Substitutions in an antibody Fv modelled against a CheY-like response regulator

The target is a Pseudomonadota response regulator containing a CheY-like receiver domain and an AraC-type DNA-binding domain, and the sequence shown may cover only one domain.

Target sequence: MASPLLLIVDDSKMARMMIAHIVRDLRPDWRLAEAANGAEALTMLEQEPPSLVSMDINMPGMSGLEVAGRIRLHYPEIRIVLCTANIQDAVRKTAEKAGVKFVAKPITPASVARMVALFEE

Starting Fv: VH: QVQLVQSGAEVKKPGSSVKVSCKASGGSFSRSLVSWVRQAPGQGLEYLGYIIPLPGTARYNQKFKGRVTITADKSTSTAYMELSSLRSEDTAVYYCARESLFEIGGDSEQYWGQGTMVTVSS VL: DVVMTQSPLSLPVTLGQPASISCRSSQSLLEDFGGLFLYWFQQRPGQSPRRLIYKVSDRDSGVPDRFSGSGSGTDFTLKISRVEAEDVGVYYCMQVRPGSTTFGQGTKLEIK

The site is mainly helical, comprising target residues from Ala39 to Gln47 and from Leu65 to His74, bordered by loop residues including Tyr75, Lys97 and Val100. Numbering is sequential along each chain. Binder residues are labelled VH or VL, and unlabelled residues belong to the target. All structures and effects on binding are computed, so they are plausible estimates rather than measurements. Each mutant is made from and compared with the parent sequence, the best design up to that point.

(1) VH L101Y and VH I104F replace two aliphatic side chains in CDR-H3 with aromatic rings. The starting Fv has no reliable placement on the target, so the original contacts are unknown. Predicted binding is reduced, and the parent sequence is kept. The mutant's placement is also uncertain, leaving no contacts to explain the result.

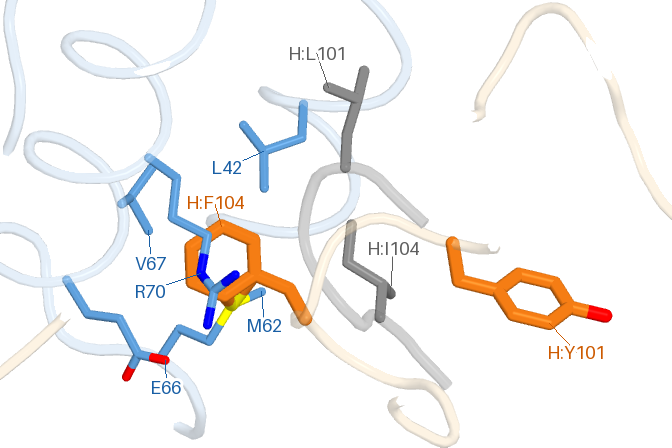
VH L101Y and VH I104F near target Leu42, Glu66 and Arg70, with the parent overlaid on the mutant pose (old side chains gray, new orange, target residues blue). In every panel, a dashed line is a polar contact in that particular model; some don't hold up in repeat predictions, and the text doesn't count them.

(2) VH L54Y in CDR-H2 and VH L101W in CDR-H3 enlarge two leucines whose contacts are likewise undefined. The mutant shows reduced predicted binding and is set aside. It has no dependable pose, so the effect cannot be traced to either ring.

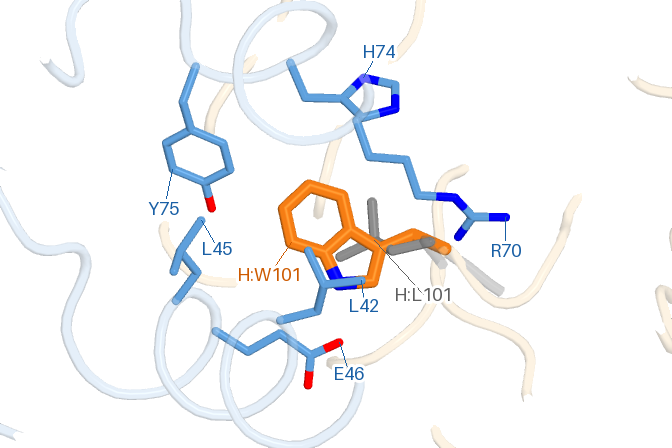
VH L101W near target Glu46, His74 and Tyr75, with the parent overlaid on the mutant pose.

(3) VH Q110G, VL G34L and VL P98R alter CDR-H3, CDR-L1 and CDR-L3, again at residues with no assignable partners. Together they reduce predicted binding, and none is retained. Adding or removing glycine and proline can change the shapes a loop adopts, but the pose is too uncertain to support a specific explanation.

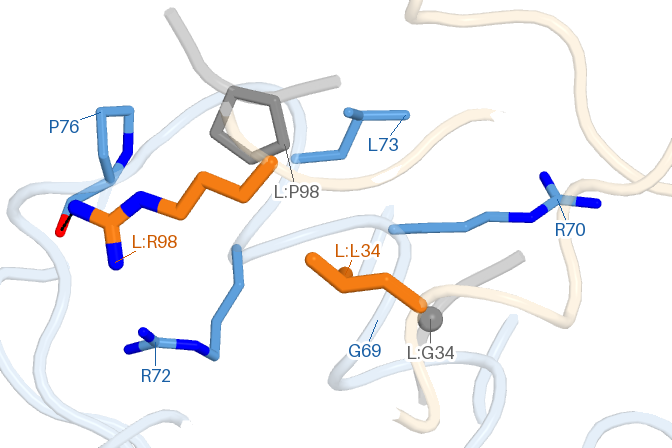
VL P98R and VL G34L with target Gly69, Arg72 and Leu73.

(4) VL D32L removes a charge from CDR-L1, while VL G35N adds an amide side chain to the same loop. Neither original residue has defined contacts. Predicted binding is improved, and this mutant becomes the parent sequence. The Fv now takes a well-defined position, with VL Leu32 against Gly69 and Ala98, and VL Asn35 resting on Glu66 and hydrogen bonding to its backbone. That bond may anchor the loop to the helix, although the two substitutions are not tested separately.

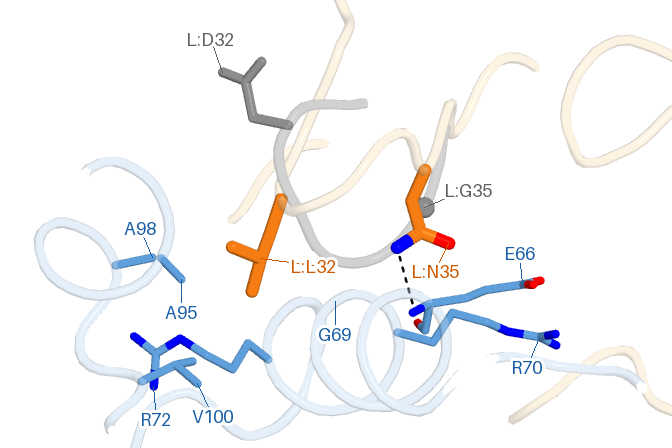
VL D32L and VL G35N near target Glu66, Gly69 and Ala98, with the parent overlaid on the mutant pose.

(5) VH P55Y replaces a CDR-H2 proline that lies against Pro49. VL F33L removes a CDR-L1 ring that contacts Leu65, Val91 and Ala95. Predicted binding is greatly reduced, so the parent sequence stands. The Fv can no longer be placed reliably. Leucine may fill the hydrophobic patch less well than phenylalanine, or tyrosine may disturb a turn shaped by proline.

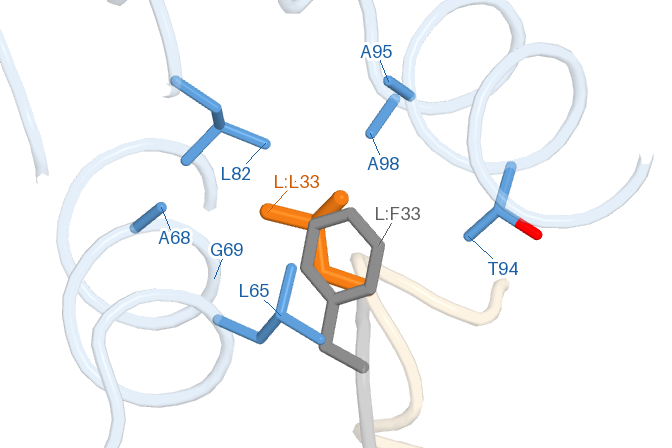
VL F33L with target Leu65, Ala68, Leu82 and Ala95.

(6) VH Y50G deletes a CDR-H2 side chain that hydrogen bonds to His74. VH F102R replaces a CDR-H3 residue that sits among Leu42, Leu45, Glu46 and Tyr75 and bonds to Glu46 through its own backbone. The result is a large reduction in predicted binding, and both are discarded. No trustworthy pose remains. Placing a charge in a largely nonpolar pocket is a likely cause, though the loss of tyrosine may contribute.

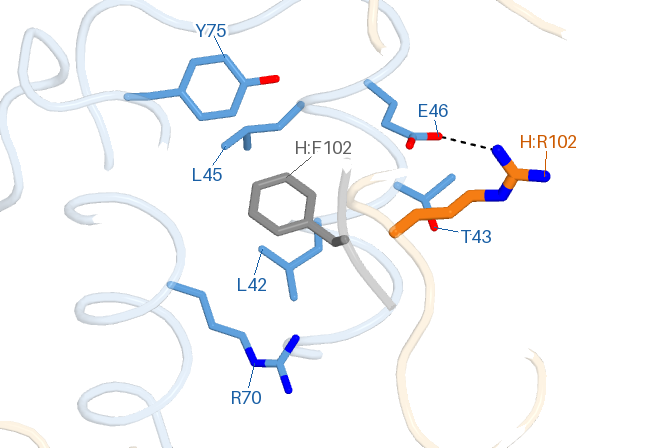
VH F102R with target Leu42, Leu45, Glu46 and Tyr75.

(7) VH Y50T shortens the residue bonded to His74, and VH S100R lengthens a CDR-H3 serine that only grazes Glu46. Predicted binding improves, and both substitutions are carried forward. VH Arg100 forms a salt bridge with Glu46, whereas VH Thr50 has no consistent partner. Elsewhere, the backbone of VH Glu103 gains a hydrogen bond to Arg70, and VH Arg31 loses contact with Gln47. The new charge pair plausibly outweighs the lost bond to His74, but neither substitution is isolated.

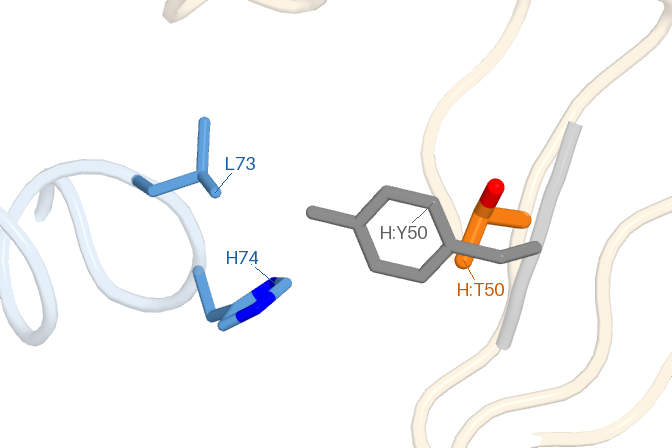
VH Y50T beside target Leu73 and His74.

(8) VH R59Y and VL R97Y exchange two arginines for tyrosines. The first, in CDR-H2, lightly touches Leu73 and His74, and the second, in CDR-L3, just reaches Leu73. This pair reduces predicted binding and is not kept. VH Tyr59 hydrogen bonds to His74, and VH Leu54 gains contact with Pro49 and a backbone hydrogen bond to Tyr75. However, VL Tyr97 makes no stable contact and VL Val96 leaves Leu73. Poorer coverage of Leu73 or the loss of positive charge may matter, but the contacts give no clear answer.

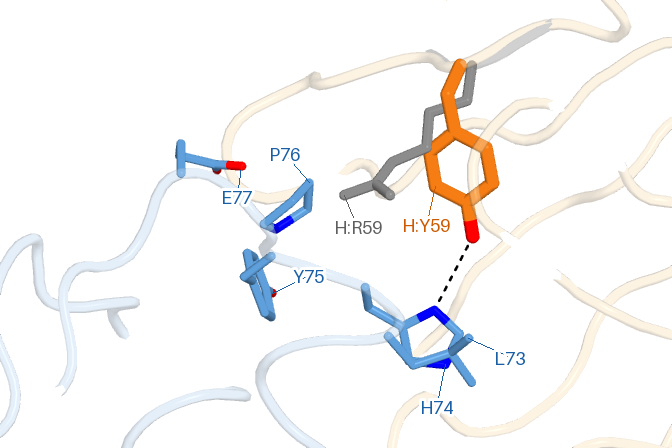
VH R59Y with target Leu73, His74, Pro76 and Glu77.

(9) VL E31D shortens a CDR-L1 acid that has no steady partner, and VL V96T adds polarity to a CDR-L3 residue resting on Leu73. Predicted binding is essentially unchanged, and the parent sequence is retained. VL Asp31 brushes Gly69, while VL Thr96 preserves the Leu73 contact, probably because threonine resembles valine in shape. VH Glu103 gains a salt bridge with Arg70, VL Phe37 meets the same arginine, and VL Phe33 trades Ala95 for Arg72. These added contacts bring no clear net benefit.

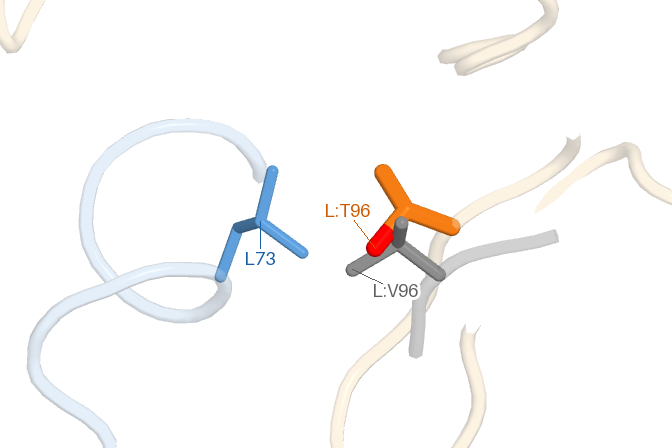
VL V96T beside target Leu73.

(10) VL L32N replaces a leucine now in marginal contact with Ala98, and VL N35K replaces the asparagine bonded to the Glu66 backbone. Predicted binding is sharply reduced, and the mutant is dropped. Its pose is unreliable. A long, charged lysine may be unable to reproduce the close hydrogen bond of asparagine, although the change at VL position 32 could share responsibility.

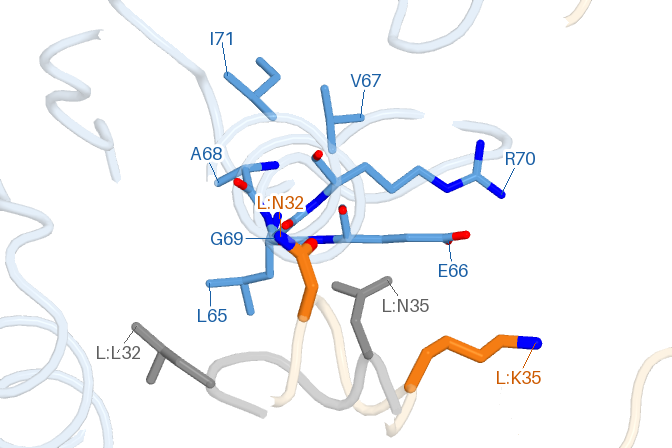
VL L32N and VL N35K near target Leu65, Glu66, Gly69 and Arg70, with the mutant overlaid on the parent pose.

(11) VH T50Y and VL L32D restore two starting residues and are combined with VL E31D. Of the outgoing residues, only VL Leu32 has a discernible contact, a faint one with Ala98. Predicted binding is greatly improved, making this the parent sequence. VH Tyr50 again hydrogen bonds to His74. VL Asp32 forms salt bridges with Arg72 and Lys97 and lies against Val100, while VL Asp31 only skims Gly69 and Lys97. The VL Asn35 hydrogen bond moves from the backbone of Glu66 to that of Leu65, VH Glu103 pairs with Arg70, and VL Phe33 shifts from Ala95 to Arg72. The last two changes also accompany VL E31D in the neutral mutant 9. The likelier sources of the gain are therefore the restored tyrosine and an acid that meets two basic residues.

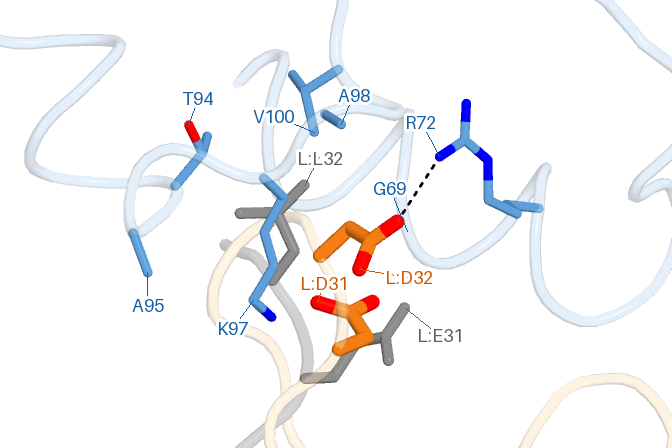
VL L32D and VL E31D with target Gly69, Arg72, Lys97 and Val100.

(12) VH R100S removes the arginine paired with Glu46, and VL N35V replaces the amide bonded to the Leu65 backbone. A large reduction in predicted binding follows, and neither is adopted. VH Ser100 has no persistent contact, and VL Val35 touches Glu66 without a hydrogen bond. VH Glu103 loses its backbone bond to Arg70, and VL Asp32 loses its bridge to Arg72 and its packing against Lys97, although VL Phe33 gains Ala95 and Ala98. Removing two polar anchors at once appears to loosen neighbouring interactions in both loops.

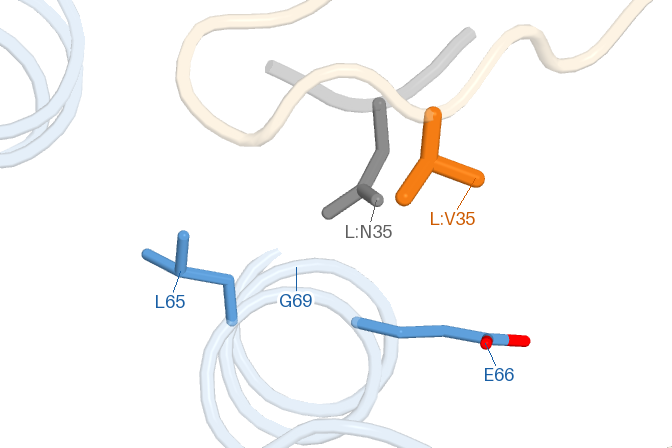
VL N35V with target Leu65, Glu66 and Gly69.

(13) VH R59W replaces an arginine that now contacts Pro76 and forms a salt bridge with Glu77. VL F37W enlarges a CDR-L1 ring lying across Gly69, Arg70 and Leu73. The pair leaves predicted binding about the same, and the parent sequence stays. VL Trp37 keeps the same partners, while VH Trp59 has no stable contact. This suggests that the helix face accepts either ring and that the Glu77 bridge is dispensable, unless opposing effects cancel.

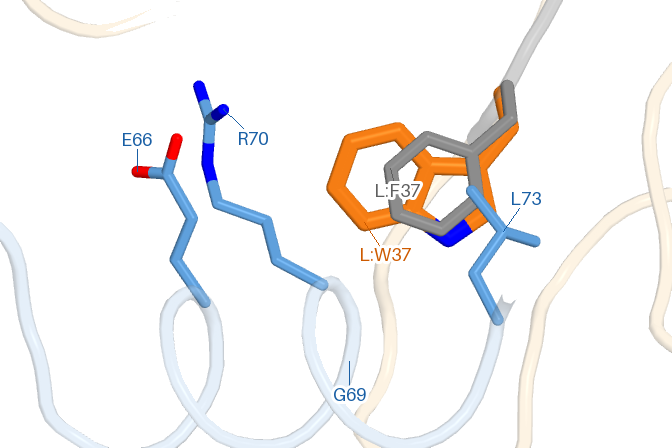
VL F37W with target Gly69, Arg70 and Leu73.

(14) VH R31K changes a CDR-H1 residue that contacts Glu46, VH E103Y removes the acid paired with Arg70, and VL N35I replaces the asparagine bonded to the Leu65 backbone. Predicted binding is strongly reduced, and the substitutions are rejected. VH Lys31 still meets Glu46, and VH Tyr103 keeps the backbone bond to Arg70 but cannot form the salt bridge. VL Ile35 lies against Glu66 and Gly69, and VH Tyr50 adds packing with His74. The extra packing probably fails to compensate for the lost polar interactions.

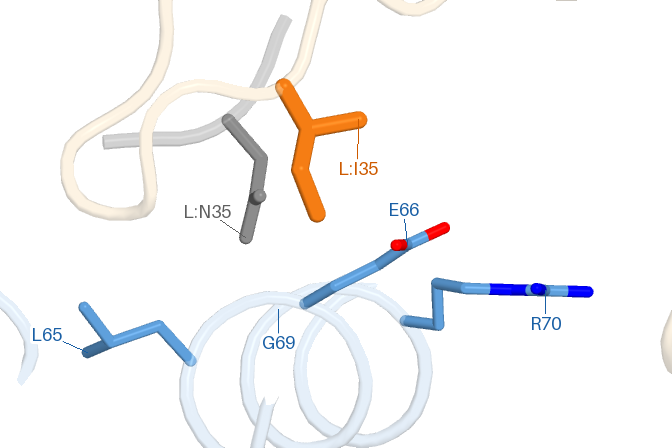
VL N35I with target Leu65, Glu66, Gly69 and Arg70.

Mutant 11 ranks highest in the series, with a confidently modelled interface and predicted binding greatly improved over the starting Fv. Its net substitutions are VH S100R, VL E31D and VL G35N.

Final Fv: VH: QVQLVQSGAEVKKPGSSVKVSCKASGGSFSRSLVSWVRQAPGQGLEYLGYIIPLPGTARYNQKFKGRVTITADKSTSTAYMELSSLRSEDTAVYYCARERLFEIGGDSEQYWGQGTMVTVSS VL: DVVMTQSPLSLPVTLGQPASISCRSSQSLLDDFGNLFLYWFQQRPGQSPRRLIYKVSDRDSGVPDRFSGSGSGTDFTLKISRVEAEDVGVYYCMQVRPGSTTFGQGTKLEIK

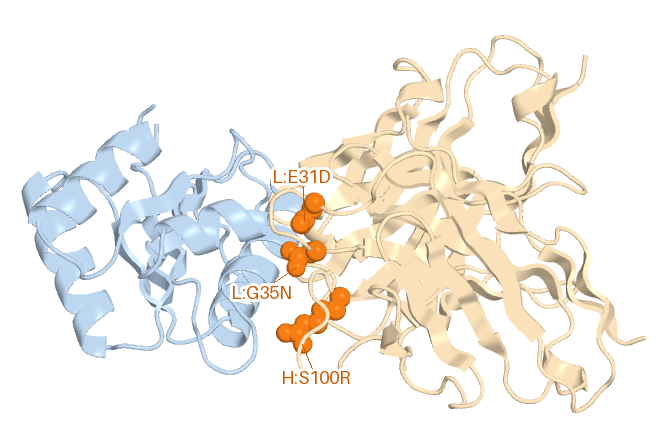
The final complex, with the target pale blue, the Fv pale orange and side chains that differ from the start as orange spheres.

The predictions favor hydrophobic contacts from both chains. In CDR-H3, VH Phe102 sits among Leu42, Leu45 and Tyr75, flanked by VH Leu101 and VH Ile104. In CDR-L1, VL Phe33 covers Leu65, Ala68, Leu82 and Val100, and an aromatic residue at VL position 37 spans Gly69 to Leu73. Around these, the favored polar groups are arginine at VH position 100 for Glu46, glutamate at VH position 103 for Arg70, aspartate at VL position 32 for Arg72 and Lys97, tyrosine at VH position 50 for His74, and asparagine at VL position 35 for the helix backbone. VH position 59 appears more tolerant, as do VL positions 31 and 96 for conservative changes.

Because every mutant combines substitutions, these individual preferences remain inferences. With that limit, the predictions argue against replacing the VH Phe102 or VL Phe33 rings, placing lysine or branched aliphatic residues at VL position 35, or giving up the charge pairs with Glu46 and Arg70.